Tuning a nanobody against an IS200/IS605 family transposase

The starting design is a 118-residue nanobody that sits across neighboring surface loops of its target, an IS200/IS605 family transposase from Bacillota. All structures and outcomes described here are model predictions, not experimental results.

Target sequence: MSDTEYQKNRHSCYYLKYHLVVAIKYRHPVLGIEEIRTRLLELSYRLIEEDWGCHIDNINTDLDHVHILFSATPQIQLSKLVNNYKTVTARLIRKEFPEELKPFFWKPYFWSDSYFIGTVSDVTDKMISKYIDNQGKK

Starting nanobody: QVQLVESGGGLVQAGGSLRLSCAASGSISSITAMGWYRQAPGKERELVAAITWDGSFPYYADSVKGRFTISRDNAKNTVYLQMNSLKPEDTAVYYCAASSRSRFGLYWGQGTQVTVSS

Here is the predicted structure of the unmutated complex.
């Protein structure tokens, strides 16, 4: 690790929040099953917070998709995070709940092939101005 | 925003039938699936049946398979739960729920009481 990367991270100021939405293949209502939903939430915290070093600000499911609001650092490669999340959660849930998934899928499916990710736009001119003003006092 | 209105609950003897209705209004084009949950006193809410919004895939909990049928009327934006061969164990408040592309979590109806006397 170079001193330049470490010092920039120790002195960097960032606000990087994302909405991630991943849907069940065919929109089948798999996440209505409580045991699957609970396990998905547990895995989501482990993967995103422990493995990827992000913070989940909010997570919720409905019958056929999960929505995750999370805060990242500048070093996170979003596509790798999302692909890892989808791959690991699908593999483990299919392994742990084969009978519960049987009515929904005839092949080893879980997530749809795509995902949505977008930024959170709640950085204000006031927040930026305060940061700039504080730099001027040095 | 989606609004859900349930109807059709009531008191029925064991072995009887009831049909629950859930009418959806508002931003219905955003709905992806609808379902019925139930909650008995002192128990957690559980999924009973669900259906994809296009009506192509119904799901049933094991406890109600063969007795309950979920269906959808596209013209009325209404989902039905036909409950046959009712048992005292089916006694609960039944809630309609909907998934949406645009909402964090489920939309919920107010609930309708179903009471099955033995």
């Amino acid at each position: 690790m170079s001193d330049t990367e470490y010092q920039k991270n120790r002195h960097s100021c960032y606000y990087l929040k994302y909405h991630l939405v991943v849907a069940i293949k065919y929109r089948h209502p798999v996440l209505g099953i409580e045991e699957i939903r609970t396990r998905l939430l547990e895995l989501s915290y482990r993967l995103i917070e422990e493995d990827w070093g992000c913070h989940i600000d909010n997570i919720n499911t409905d019958l056929d998709h999960v929505h995750i609001l999370f805060s990242a650092t500048p070093q996170i490669q979003l596509s790798k995070l999302v692909n890892n999340y989808k791959t690991v959660t699908a593999r483990l849930i299919r392994k742990e709940f084969p009978e519960e998934l049987k009515p929904f899928f005839w092949k080893p499916y879980f997530w749809s092939d795509s995902y949505f990710i977008g930024t959170v736009s709640d950085v204000t001119d006031k927040m930026i101005s305060k940061y700039i003003d504080n730099q001027g006092k040095k | 925003q989606v609004q859900l209105v349930e109807s059709g609950g009531g008191l029925v003897q064991a072995g009887g039938s009831l049909r629950l209705s859930c009418a959806a209004s508002g931003s219905i084009s955003s709905i992806t699936a609808m379902g019925w949950y139930r909650q008995a006193p002192g128990k957690e809410r559980e999924l009973v049946a669900a259906i994809t919004w296009d009506g192509s895939f119904p799901y049933y909990a094991d406890s109600v398979k063969g007795r309950f049928t979920i269906s959808r009327d596209n013209a009325k934006n209404t989902v039905y739960l036909q409950m046959n061969s009712l048992k005292p164990e089916d006694t609960a408040v039944y809630y309609c729920a909907a998934s949406s592309r645009s909402r964090f979590g489920l939309y919920w109806g107010q609930g309708t009481q179903v009471t099955v006397s033995s």

Residues are numbered sequentially along each chain. The nanobody's CDR1 and framework residue Y37 meet the target's L63–D64 loop. CDR2 covers target H28, P29, I33 and F104, while CDR3 runs past target D62 to the strand residues N60 and H67. All mutations are in the nanobody, and each candidate is compared with the parent sequence, the best design so far.

The first candidate is T52I/L106P. T52 in CDR2 grazes the target's Y26–P29 loop, and L106 in CDR3 rests on target D62. Calculations indicate that the pair strongly disfavors complex formation, and no reliable binding arrangement emerges. Proline may distort CDR3, or isoleucine may crowd the target loop.

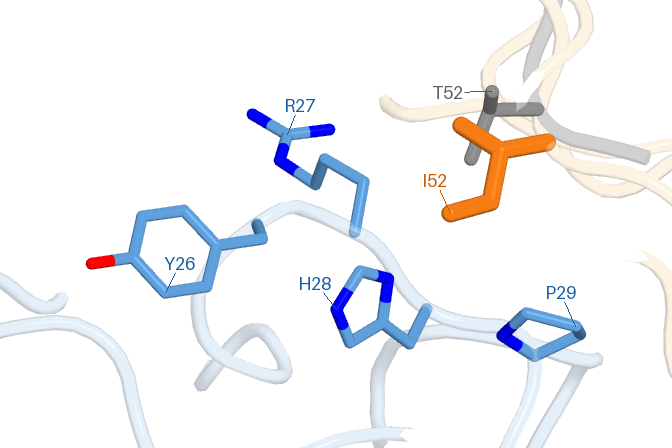
T52I beside target Y26, R27, H28 and P29, with the old side chain gray, the new one orange and target residues blue. In every panel, a dashed line is a polar contact in that particular model; some don't hold up in repeat predictions, and the text doesn't count them.

In T32D/Y59F, CDR1's T32 starts out hydrogen-bonded to target D64, and CDR2's Y59 lies against target I33 and F104. The verdict is likely much worse binding, with no dependable placement. Aspartate would plausibly repel D64, although the lost tyrosine hydroxyl may also matter.

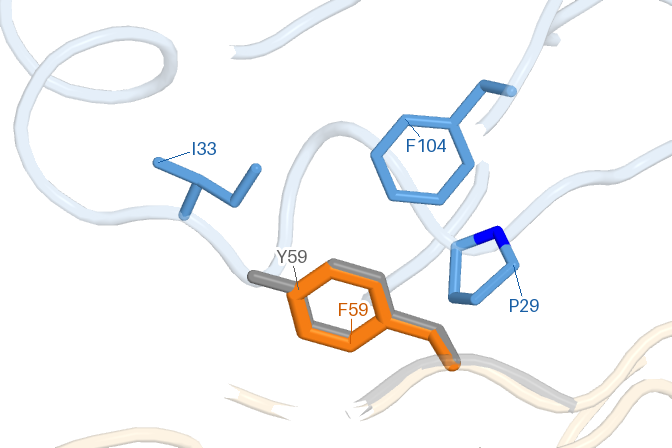
Y59F laid onto the parent's pose, with target P29, I33 and F104.

A33N/S102D changes a CDR1 alanine touching target L63 and a CDR3 serine with no lasting contact. Following these mutations, the modelled complex is far more stable, and this candidate becomes the parent sequence. N33 hydrogen-bonds to the backbone of target R27 and to D64, while packing against P29 and L63. Its short amide thus bridges two target loops. D102 stays out of steady contact, so N33 is the likelier cause, though it is not tested alone.

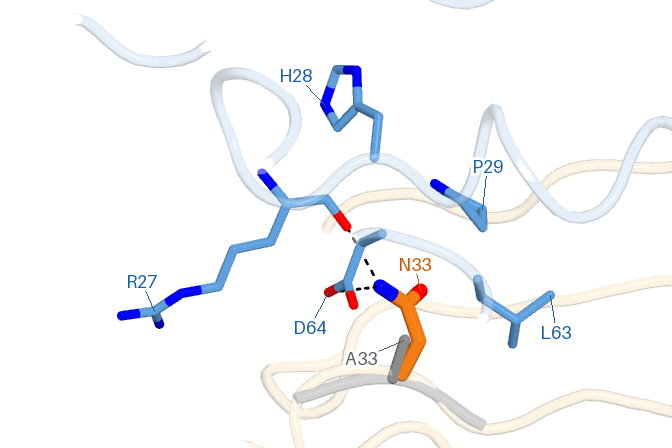
A33N among target R27, H28, P29, L63 and D64.

R101F/R103S replaces two CDR3 arginines: R101 sits near the like-charged target R27, and R103 brushes target H67. The variant's predicted affinity comes out ahead, and both mutations are carried forward. F101 and T32 now lean on target H65, and the backbone of S103 hydrogen-bonds to target H67. Relief of charge repulsion may contribute alongside these contacts.

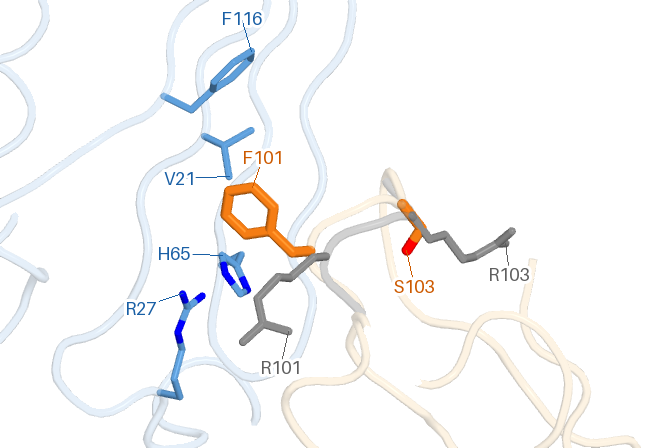
R101F and R103S with target V21, R27, H65 and F116.

Next, Y59L/S99H/L106R is examined. Y59 covers target I33 and F104. S99 in CDR3 touches target D62 and hydrogen-bonds to the L63 backbone, and L106 lies against both of those residues. Predicted binding is greatly diminished, with no settled position on the target. Arginine might seem a good partner for D62, but any benefit is perhaps outweighed by lost packing or by crowding from histidine.

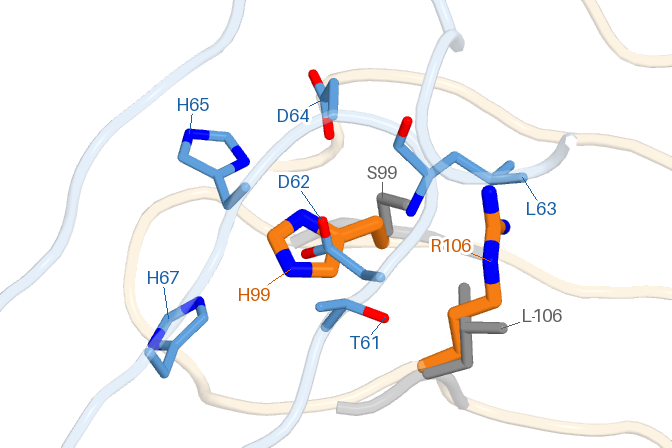
S99H and L106R laid onto the parent's pose, beside target T61 through H65 and H67.

F57A/Y59V/S99L alters the same Y59 and S99, along with CDR2's F57, which contacts target H28, P29 and F104. When it is introduced, the computed complex is much weaker and has no trustworthy geometry. Removing both rings probably uncovers the target's hydrophobic patch, and leucine cannot replace the serine's hydroxyl.

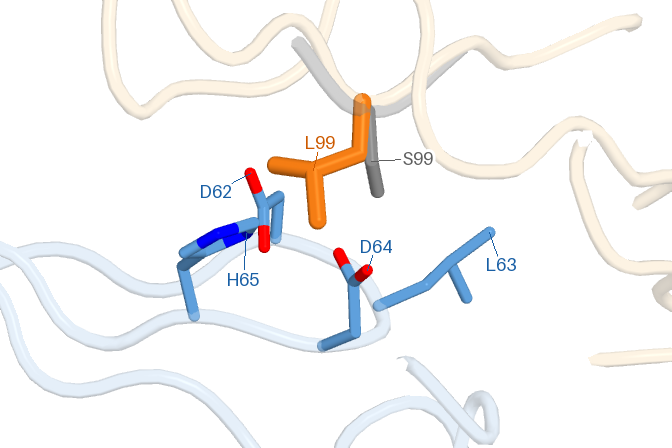
S99L laid onto the parent's pose, near target D62, L63, D64 and H65.

In T52D/S103Y, the original threonine skims target Y26 and R27, and the serine's backbone bonds to target H67. Calculations indicate that these mutations sharply disfavor association, leaving the nanobody's placement uncertain. Tyrosine may be too bulky here, but the old contacts offer no clear explanation.

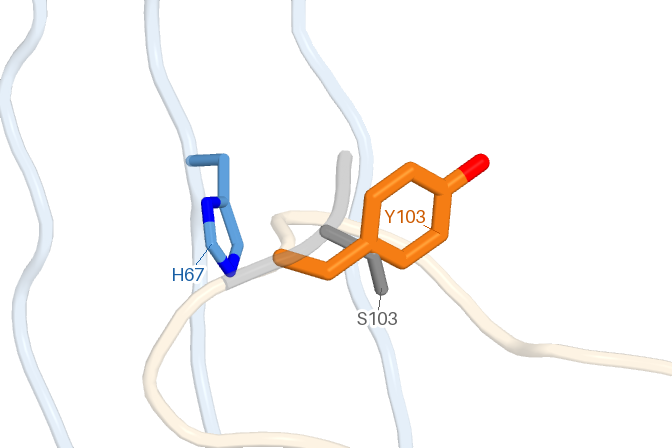
S103Y laid onto the parent's pose, next to target H67.

I28V/T32Q/F104M spans CDR1 and CDR3. I28 has no steady contact, and T32 touches target R27 and H65 and hydrogen-bonds to D64. The nanobody's F104 lies on target N58, I59, N60 and H67. The result is likely better binding, so this becomes the parent sequence. Q32 hydrogen-bonds to target R27, M104 stays against target N58 and H67, and V28 still makes no steady contact.

The rest of the interface shifts too. Y37 now packs against target G32 and bonds to its backbone, and W53 meets target R27. Meanwhile L47, F57 and F101 lose contact with target L63, P29 and H65, respectively. The gain may reflect this overall resettling and cannot be assigned to one mutation.

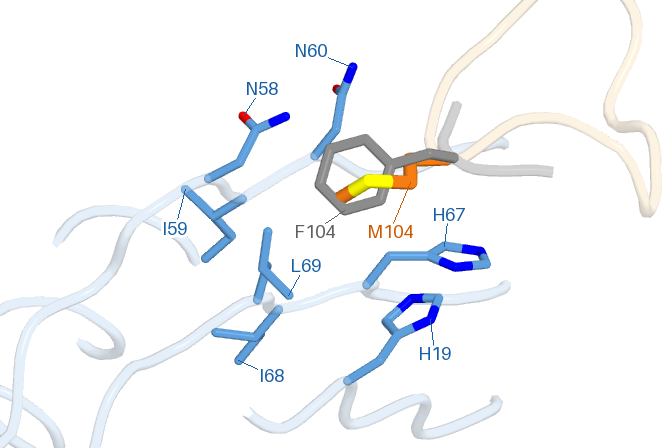
F104M against target H19, N58, I59, N60 and H67 through L69.

T52N/F57P/L106Y changes a threonine at the edge of target R27 and P29, the ring on target H28 and F104, and the leucine on target D62 and L63. After these mutations, the modelled complex is far less stable and lacks a well-defined arrangement. Proline removes an aromatic contact and may bend CDR2, while tyrosine may not fit the leucine's space.

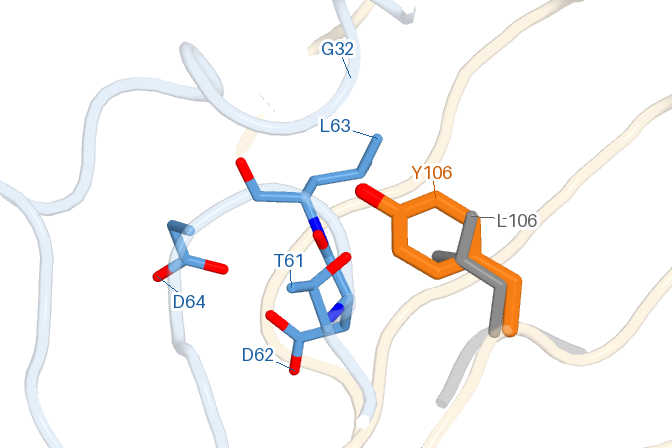
L106Y laid onto the parent's pose, with target G32 and T61 through D64.

In A50N/F57Y/S103V, CDR2's A50 begins against target P29, F57 against target H28 and F104, and S103 only lightly against target H67. Predicted affinity falls far behind the parent's, and no convincing complex forms. One possibility is that the larger, more polar CDR2 side chains suit the nonpolar surface around P29 poorly.

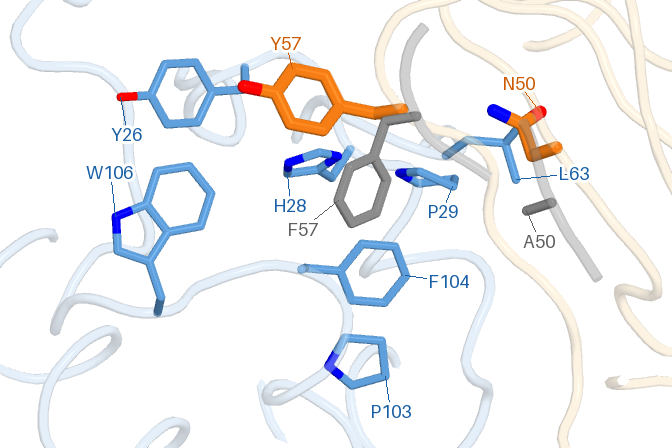
F57Y and A50N near target Y26, H28, P29, L63, P103, F104 and W106.

Q32V/N33Q concerns adjacent CDR1 residues. Q32 bonds to target R27, while N33 links the R27 backbone to D64 and touches L63. Modelled binding is severely reduced, with no reliable placement. Valine has no side-chain hydrogen bond to offer, and glutamine, though it keeps the amide, may be too long for the bridge.

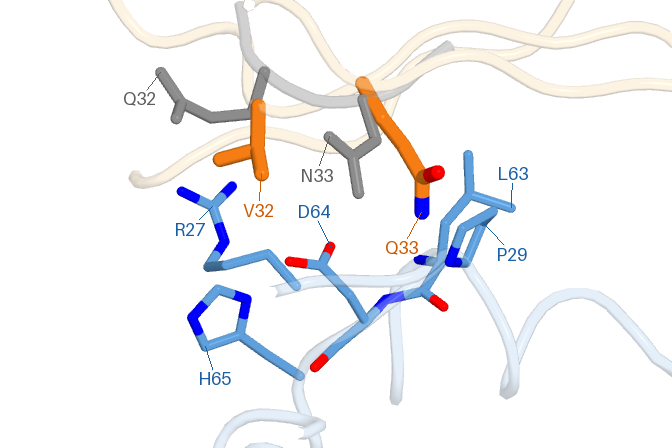
N33Q and Q32V laid onto the parent's pose, with target R27, P29, L63, D64 and H65.

N33K/M104H replaces the bridging asparagine and the methionine on target N58 and H67. With this pair, the complex is expected to be much weaker, and its geometry is unresolved. Lysine complements target D64 in charge, but it is long and would also approach target R27. Histidine may be too polar for the methionine's site.

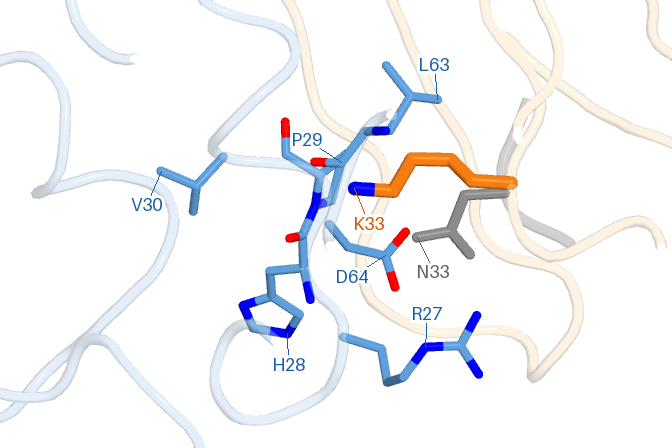
N33K laid onto the parent's pose, among target R27 through V30, L63 and D64.

N33T/F101R/M104P changes those same two positions and F101, which now has no steady contact. Calculations indicate that the combination heavily disfavors the complex, and no firm position is found. Threonine may be too short to bridge the loops, arginine restores a positive charge that earlier lay near target R27, and proline constrains CDR3.

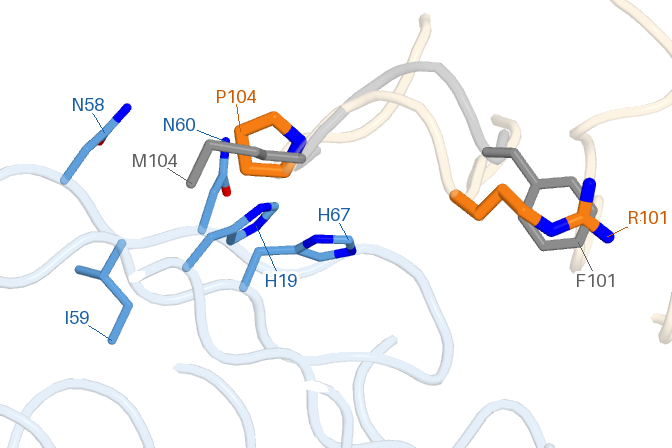
M104P and F101R laid onto the parent's pose, with target H19, N58, I59, N60 and H67.

In Y59F/G105N, the tyrosine starts against target I33, P103 and F104, and the CDR3 glycine just reaches target N60, T61 and D62. The outlook is likely much poorer binding, without a dependable arrangement. Both candidates containing Y59F fare badly, which hints that the hydroxyl matters, but neither isolates it. Position 105 may also need glycine's flexibility or small size.

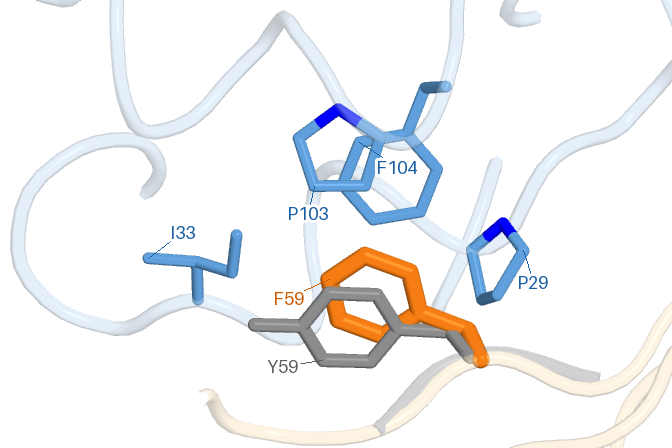
Y59F laid onto the parent's pose, beside target P29, I33, P103 and F104.

N33E/G105D puts acids in place of the asparagine bonded to target R27 and D64 and the glycine near target D62. Following this change, the predicted complex is far less stable and cannot be placed with confidence. Repulsion from the acidic loop is plausible, and a charged glutamate cannot donate hydrogen bonds as asparagine does.

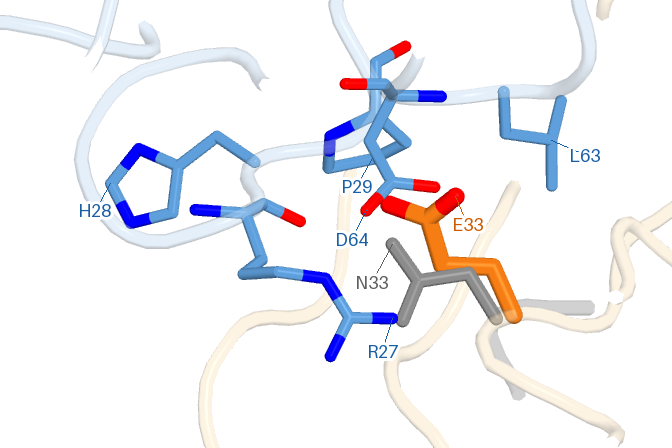
N33E laid onto the parent's pose, among target R27, H28, P29, L63 and D64.

P58A/M104F changes a CDR2 proline with no steady contact and the methionine on target N58 and H67. Computed affinity comes out about even, so the parent sequence stays. The restored phenylalanine also reaches target H19 and L69, F57 regains target P29, and A58 makes no lasting contact. Broader contact brings no evident gain, suggesting that either hydrophobic residue serves at position 104.

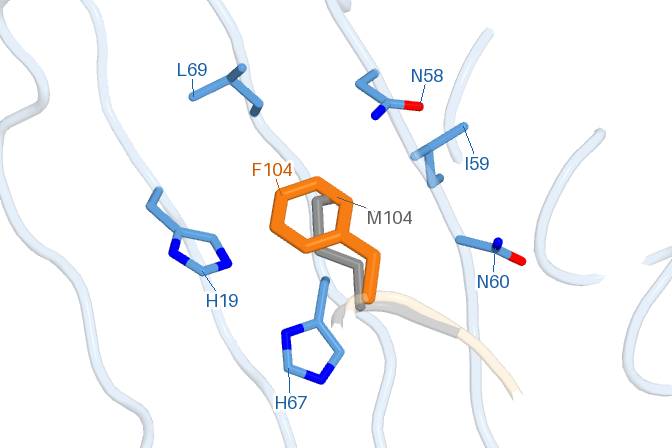
M104F against target H19, N58, I59, N60, H67 and L69.

The best design overall carries I28V/T32Q/A33N/R101F/S102D/R103S/F104M. It is predicted to bind far better than the starting nanobody, with a confidently modelled interface.

Final nanobody: QVQLVESGGGLVQAGGSLRLSCAASGSVSSIQNMGWYRQAPGKERELVAAITWDGSFPYYADSVKGRFTISRDNAKNTVYLQMNSLKPEDTAVYYCAASSFDSMGLYWGQGTQVTVSS

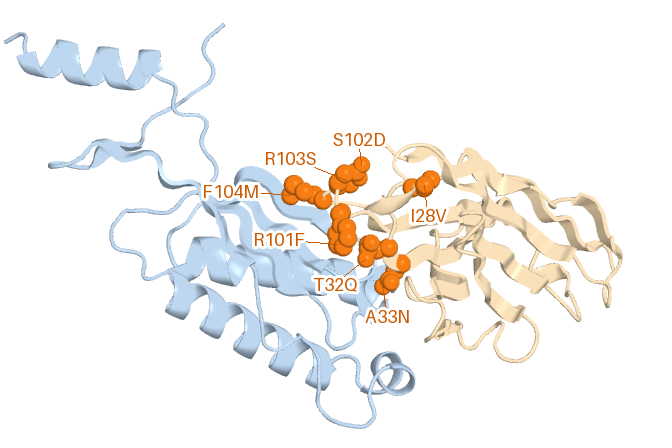
The whole final complex, with the target pale blue, the nanobody pale orange and side chains that differ from the start as orange spheres.

For this target, the predictions favor short polar side chains at the loops, surrounded by hydrophobic packing. Nanobody N33 bridges the target's R27 backbone and D64, Q32 bonds to R27, and S99 bonds to the L63 backbone. Aromatic F57 and Y59 cover the patch around target H28, I33 and F104, with small A50 against P29 and W53 against R27. Framework Y37 and L47 rest on target G32, L106 lies on D62 and L63, and methionine or phenylalanine at 104 covers N58 and H67.

The predictions disfavor other residues in place of N33, bulk at 99 or 105, loss of the CDR2 rings, and new prolines at contact positions. They also argue against acids facing target D62 and D64 and positive charge near target R27. Because every candidate combines mutations, these preferences for individual positions remain inferences.